Substitutions in a nanobody directed at Rpo11

The target is DNA-directed RNA polymerase subunit Rpo11 from Candidatus Aenigmatarchaeota archaeon.

Target sequence: MNVKVLEDKKEKLLLEFEDETETITNLLATQIWNEKGEAAAVRDHPFIENPKLVVIGRNPKRLLTKASTALEEQCDEFKEKFRRALEK

Starting nanobody, numbered sequentially rather than by an antibody scheme: QVQLQESGGGLVQPGGSLRLSCAASGTGSLSLIVGWYRQAPGKERELVASINNPGHTNYAESVEGRFTISRDNVKNTLYLQMNSLKPEDTAMYYCRDRLTESWGQGTQVTVSS

Backbone model:
Amino acid sequence: MNVKVLEDKKEKLLLEFEDETETITNLLATQIWNEKGEAAAVRDHPFIENPKLVVIGRNPKRLLTKASTALEEQCDEFKEKFRRALEK
Amino acid sequence: QVQLQESGGGLVQPGGSLRLSCAASGTGSLSLIVGWYRQAPGKERELVASINNPGHTNYAESVEGRFTISRDNVKNTLYLQMNSLKPEDTAMYYCRDRLTESWGQGTQVTVSS
Repeated sequence: MNVKVLEDKKEKLLLEFEDETETITNLLATQIWNEKGEAAAVRDHPFIENPKLVVIGRNPKRLLTKASTALEEQCDEFKEKFRRALEK
Repeated sequence: QVQLQESGGGLVQPGGSLRLSCAASGTGSLSLIVGWYRQAPGKERELVASINNPGHTNYAESVEGRFTISRDNVKNTLYLQMNSLKPEDTAMYYCRDRLTESWGQGTQVTVSS
């Protein structure tokens, strides 16, 4: 995964994700809304262009960092629940 | 550019309902992120609700549970259903496209007994 910054403004961040599908951008967008931010996954030409993520808010970098941390915690929770399920 | 036009405002009694509409026209459709803002006299514009194209939403705490934002991507129209209206909801209501930073002209909502 390679992340490219297309726009970096006070209240707007636009990222492009190389070697990825829209899965990462959809997950991040969903989580940013859970953090009371605004975001959308962007893919104008799905067979030509890389997936993009736009993040809008007072501090878009902090919103993205918080969302990424929350996804990491969700992954950790899944691993524990899955392990417990196999023990039953 | 996207042209935004609000409608549906008016005078209503406390406890009443209104449905606001925002029509997008011009060279594009409703953008990926759109929202409703309001401005009461002597106050700054504040976010009321926002929505993205798959339907994630946020609401201001003061309107949560009473207002519902929605969008119709076929008609390129943004809606705000306002229920259980209170005098403090009195304001000029604007739609806003967050990607182009375009604003509508506004529609007045007045809630008074």

All structures here are computed predictions, and every outcome is an assessment of the modelled interface rather than a measurement.

1. The first design makes two substitutions in the starting nanobody, H56Q in CDR2 and L99M in CDR3. H56 hydrogen-bonds to target T30 and rests against T30 and W33, while L99 touches target V54. The pair comes out level in the prediction, so the starting sequence remains the working design. Q56 keeps the hydrogen bond and the W33 contact, and M99 still meets V54, which suggests that both replacements do much the same job as the originals.

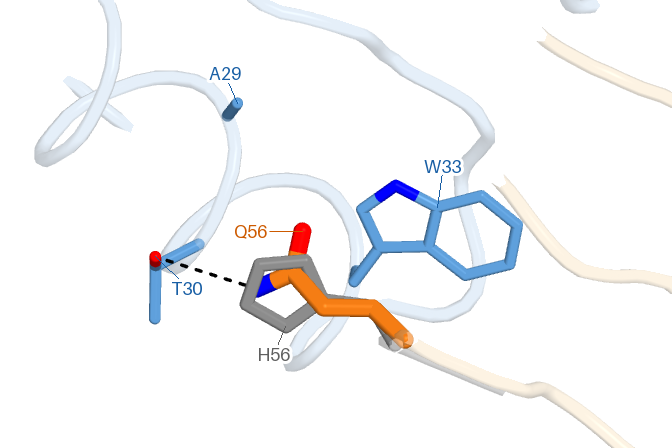
H56Q beside target A29, T30 and W33, with the old side chain in gray, the new one in orange and target residues in blue. Dashes in these pictures mark polar contacts in a single prediction; the description keeps to bonds found in a majority of the models.

2. L32S changes a CDR1 leucine that lies against target A40 and V42. The prediction puts this design about even with the working design, which is kept. The small, polar serine only grazes A40. Since giving up the hydrophobic contact costs so little, leucine probably contributes little at this position.

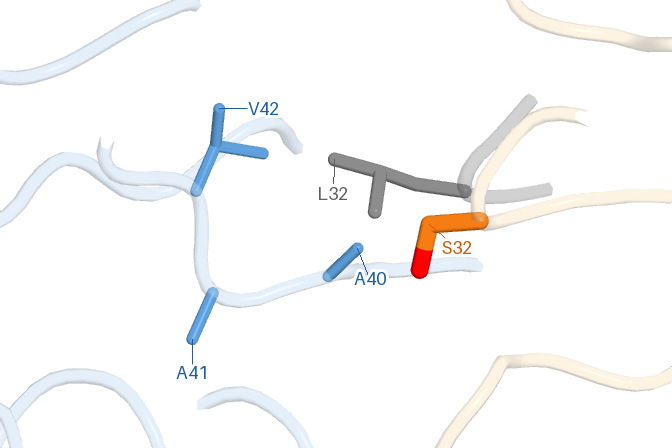
L32S with target A40, A41 and V42.

3. L32Y replaces the same leucine, over target A40 and V42, with an aromatic residue. It comes out ahead in the prediction and becomes the working design. Tyrosine keeps both contacts and adds a hydrogen bond to target D44, while binder I33 picks up a contact with target I56. The likely advantage is that the ring covers the nonpolar patch while carrying a hydroxyl out to the acidic loop residue beyond it.

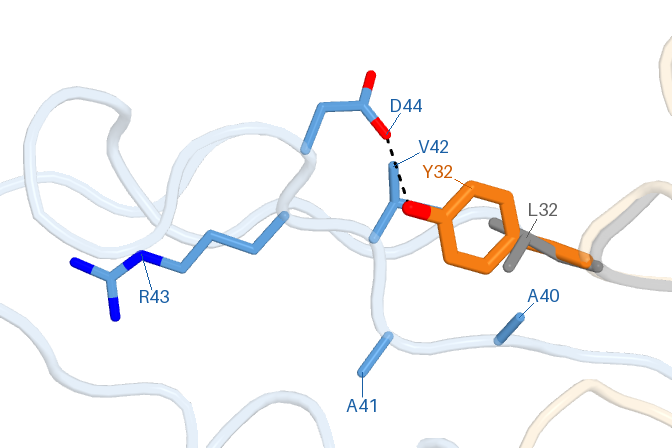
L32Y with target A40, A41, V42, R43 and D44.

4. L30F alters a CDR1 leucine that has no consistent contact with the target. This design falls behind in the prediction and is set aside. Phenylalanine finds no lasting partner on the target either, so the contacts do not explain the result. An effect on the shape of CDR1 is one possibility.

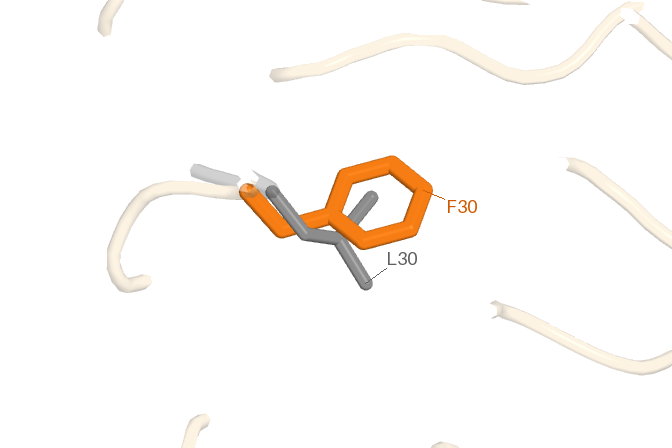
L30F, with no target residue near enough to be drawn.

5. N58R changes a CDR2 asparagine that touches target W33 and K36 and hydrogen-bonds to the backbone of target G37. The predicted result is roughly a tie, and the working design keeps N58. Arginine touches the same residues and bonds to the K36 backbone instead, while binder I33 loses its contact with target I56. One hydrogen bond to the target backbone seems to serve about as well as the other.

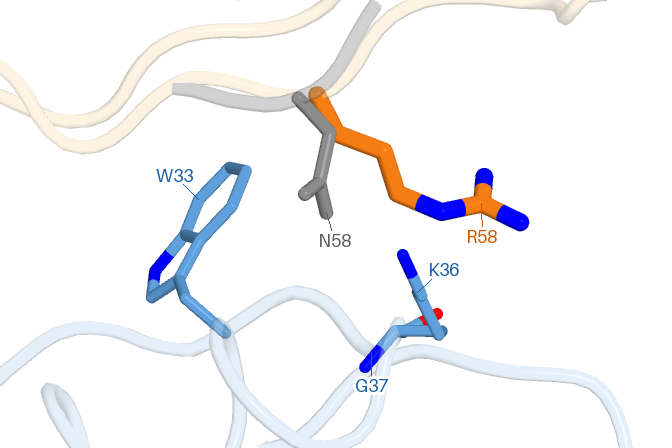
N58R with target W33, K36 and G37.

6. Y32I puts a branched aliphatic residue in place of the tyrosine that covers target A40 and V42 and bonds to D44. In the prediction it comes out behind, and Y32 stays. Isoleucine reaches only A40. Hydrophobic character alone apparently cannot replace the length and polar tip of tyrosine.

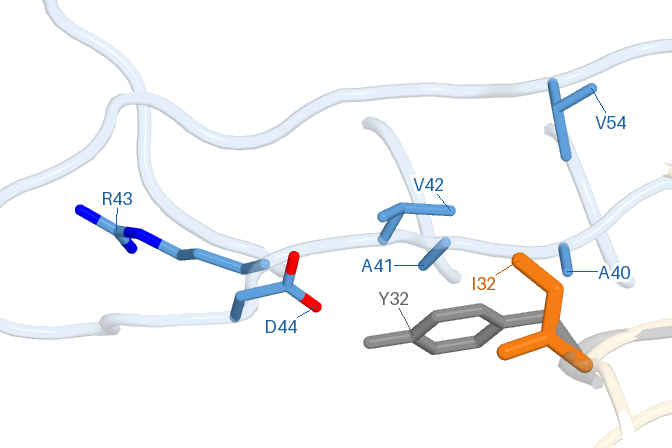
Y32I with target A40, A41, V42, R43, D44 and V54.

7. This design combines Y32L with H56Q. Y32 contacts target A40, V42 and D44, and H56 bonds to target T30 while touching T30 and W33. The combination lands behind the working design in the prediction and is dropped. Q56 reproduces the histidine's contacts, whereas L32 retains A40 and V42 but cannot bond to D44. That loss is the likelier cause, since design 3 compares leucine and tyrosine on their own.

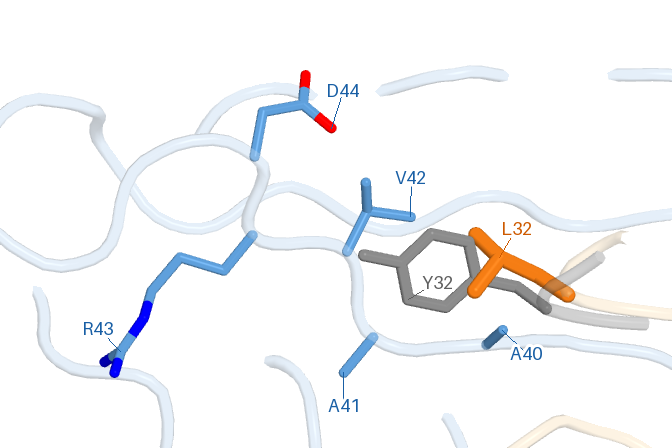
Y32L with target A40, A41, V42, R43 and D44.

8. I33L exchanges a CDR1 isoleucine, nestled against target E38, A39, A40 and I56, for its isomer. The design comes out behind in the prediction, so I33 is retained. Leucine holds only the I56 contact, and the effects spread: binder Y32 leaves target A40, S50 leaves target W33, and H56 loses its bond to target T30. Binder N58 gains a bond to target E38 and L99 meets target V42, but binder E101 nears the similarly charged target E7. The branching of isoleucine probably helps seat the whole interface.

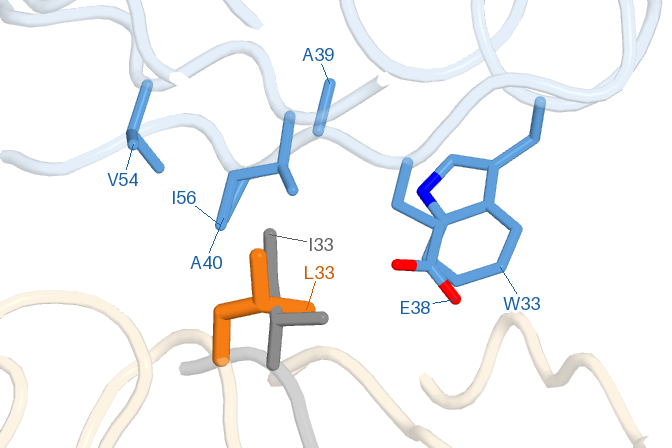
I33L with target W33, E38, A39, A40, V54 and I56.

9. I33R in CDR1 is paired with S50Y in CDR2. I33 lies against target E38, A39, A40 and I56, and S50 touches target W33 and E38, hydrogen-bonding to the latter. The prediction places the pair far behind, and neither is kept. The nanobody cannot be positioned reliably on the target, so no new contacts can be read. Two bulky side chains may crowd a close-fitting region, though their effects cannot be separated.

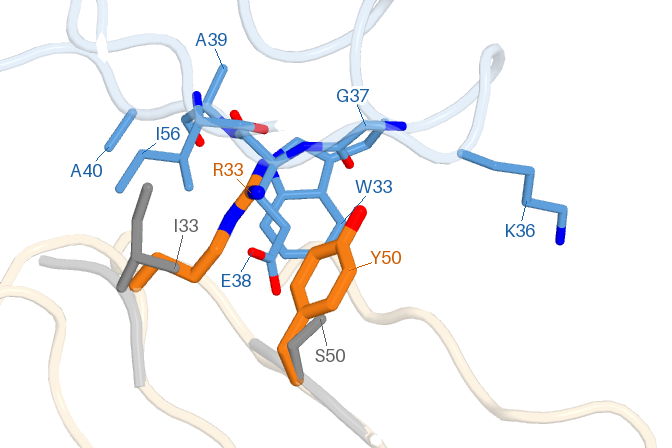
I33R and S50Y laid onto the earlier design's pose, with target W33, K36, G37, E38, A39, A40 and I56.

10. R98S replaces the CDR3 arginine that forms a salt bridge with target E38 and leans on target I56. Serine comes out behind in the prediction, and R98 remains. The short side chain only brushes those residues. Arginine probably suits this spot because it offers both a positive charge for the glutamate and a long aliphatic stem for the isoleucine.

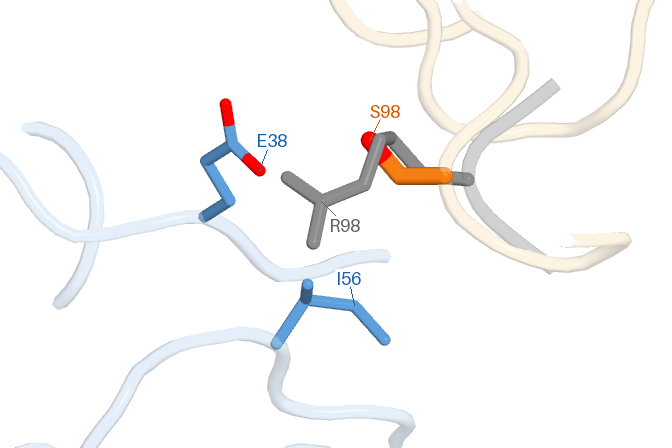
R98S with target E38 and I56.

11. H56E puts glutamate where the CDR2 histidine bonds to target T30 and touches T30 and W33. This design finishes far behind in the prediction, leaving the working design unchanged. No dependable binding arrangement emerges. Glutamine has nearly the same shape and appears tolerated in design 1, so the negative charge is the likely difficulty.

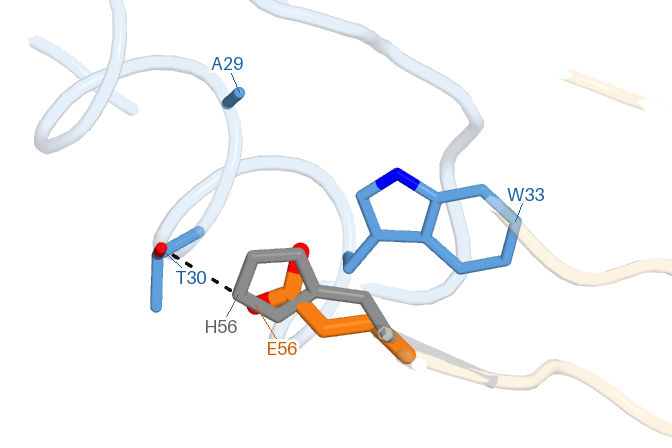
H56E with target A29, T30 and W33.

12. Y32K and I33A change neighboring CDR1 residues. Y32 spans target A40, V42 and D44, and I33 meets target E38, A39, A40 and I56. Together they come out far behind in the prediction and are discarded. The placement of the nanobody becomes uncertain. Removing the ring and most of the isoleucine plausibly strips CDR1 of its packing surface, but neither substitution can be blamed individually.

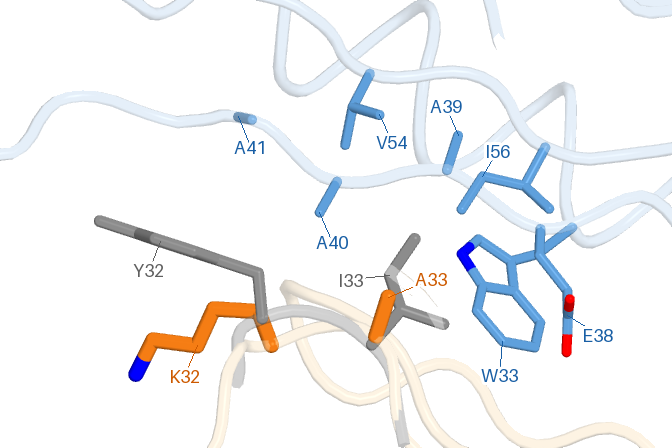
Y32K and I33A laid onto the earlier design's pose, with target W33, E38, A39, A40, A41, V54 and I56.

13. H56N and T57S are made together in CDR2. H56 bonds to target T30 and touches T30 and W33, while T57 only skims W33. The pair comes out ahead in the prediction, and both join Y32 in the working design. N56 keeps W33 but gives up T30, S57 remains peripheral, and binder N58 gains a hydrogen bond to the backbone of target W33. The smaller side chains may let the loop settle differently against the target helix, although neither substitution is tested alone.

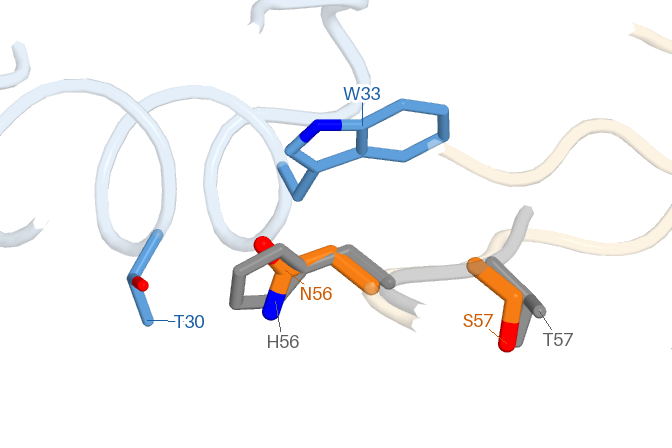
H56N and T57S with target T30 and W33.

14. N56F replaces the new asparagine, which rests on target W33, with an aromatic residue. The prediction leaves it far behind, and N56 is kept. Phenylalanine touches both target T30 and W33, so the contacts alone do not account for the drop. Taken with histidine, glutamine, asparagine and glutamate, the result suggests a preference for a polar side chain without a negative charge.

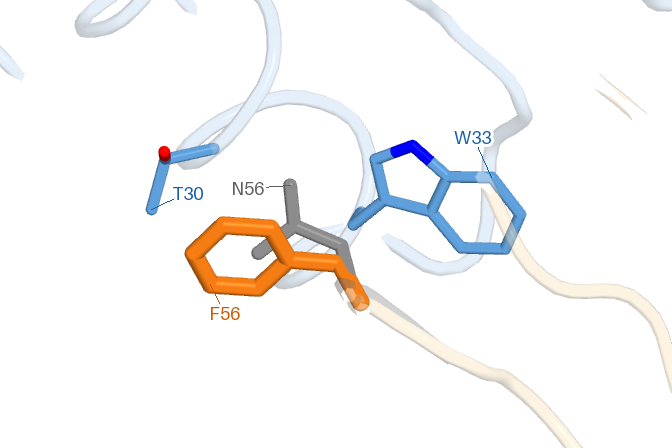
N56F with target T30 and W33.

15. L99M, now on its own, changes the CDR3 leucine that touches target V54. It moves ahead in the prediction and is carried into the working design. Methionine keeps the V54 contact, and its backbone forms a hydrogen bond to target K12. The flexible, unbranched side chain may allow the main chain to approach the lysine. That bond is absent in design 1, where L99M accompanies H56Q in the starting sequence, so the benefit seems to depend on the rest of the binder.

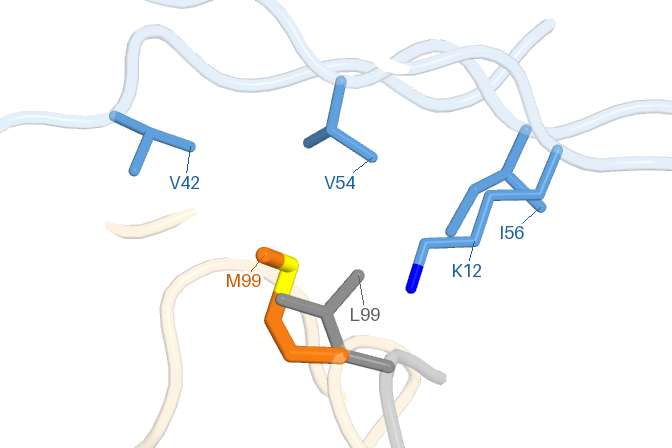
L99M with target K12, V42, V54 and I56.

16. N58P changes the CDR2 asparagine that now rests against target W33 and bonds to its backbone. The design comes out far behind in the prediction, and N58 stays. The model yields no trustworthy placement on the target. Unlike asparagine or arginine, proline cannot donate a hydrogen bond, and its ring restricts the binder's backbone. Either property could unsettle CDR2.

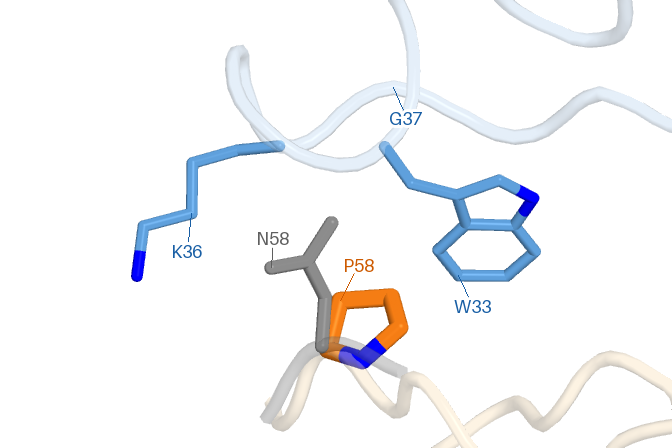
N58P with target W33, K36 and G37.

17. S50D replaces the CDR2 serine that sits against target W33 and E38 and hydrogen-bonds to E38. Aspartate ends up behind in the prediction and is not adopted. It touches the same residues, but the hydrogen bond is gone and its carboxylate lies near that of E38. Repulsion and the lost bond probably outweigh what binder N58 regains, a contact with target K36 and a bond to the G37 backbone.

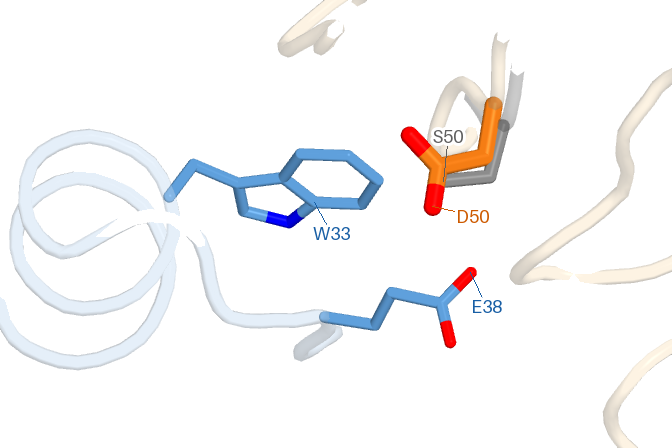
S50D with target W33 and E38.

18. S50L puts a nonpolar residue in place of that serine, beside target W33 and bonded to E38. This one falls far behind in the prediction, so S50 remains. Leucine touches both residues without the hydrogen bond. Binder N58 gains a contact with target K36, and Y32 loses target A40. The larger side chain may deprive E38 of a polar partner while shifting the neighboring fit.

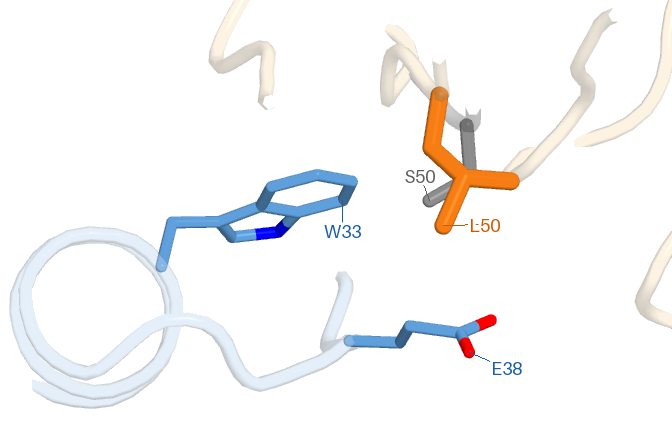
S50L with target W33 and E38.

19. S57V in CDR2 is combined with R98I in CDR3. S57 lightly touches target W33, and R98 pairs with target E38 and contacts target I56. The prediction puts the design far behind, and neither substitution is kept. V57 stays peripheral, while I98 retains I56 but loses the salt bridge. Binder Y32 loses a bond that it makes to the target R43 backbone in the working design, and N58 switches its backbone partner from target W33 to G37. Design 10 makes the lost salt bridge a plausible contributor, but S57V may share responsibility.

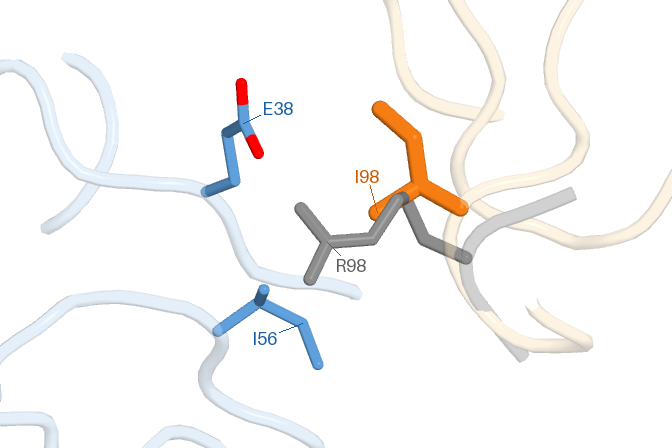
R98I with target E38 and I56.

The best design overall is design 15, which carries L32Y, H56N, T57S and L99M. It comes out far ahead of the starting nanobody in the prediction, and its interface is modelled with confidence.

Final sequence: QVQLQESGGGLVQPGGSLRLSCAASGTGSLSYIVGWYRQAPGKERELVASINNPGNSNYAESVEGRFTISRDNVKNTLYLQMNSLKPEDTAMYYCRDRMTESWGQGTQVTVSS

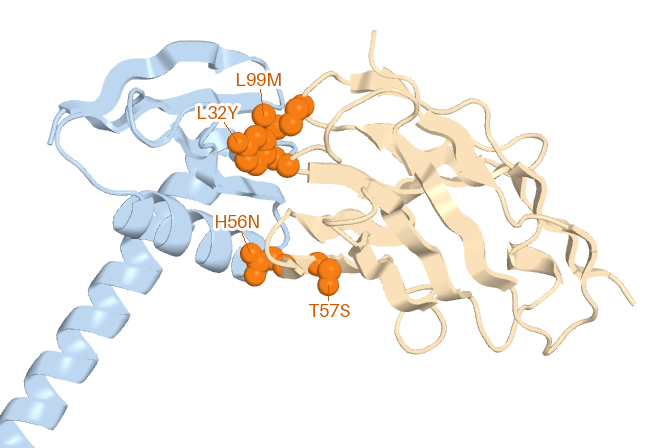
The whole final complex, with the target in pale blue, the binder in pale orange and the side chains that differ from the start as orange spheres.

The predictions favor a binder that covers the target strand from E38 to V42, supplies polar partners for E38, and fits closely around the helical W33. In CDR1, they favor tyrosine at position 32, lying over target A40 and V42 and bonding to D44 and the R43 backbone. Position 33 does best with isoleucine against target E38, A39 and A40, where even leucine falls behind.

In CDR2, the favored side chains are small, polar and uncharged. Binder S50 bonds to target E38, N56 (introduced with S57) touches target W33, and N58 bonds to the target backbone, a role arginine can also fill in an earlier design. Binder N52 touches target W33 and bonds to the A39 backbone, but no alternative is tested. In CDR3, the predictions favor R98 for its salt bridge with target E38 and, alongside the other retained substitutions, M99 against target V54 with its backbone bonded to K12.

The predictions argue against acidic or bulky nonpolar residues at binder positions 50 and 56, proline at 58, phenylalanine at 30, and the replacement of Y32, I33 or R98. Across these designs, a close fit with well-placed hydrogen bonds is favored over added hydrophobic bulk.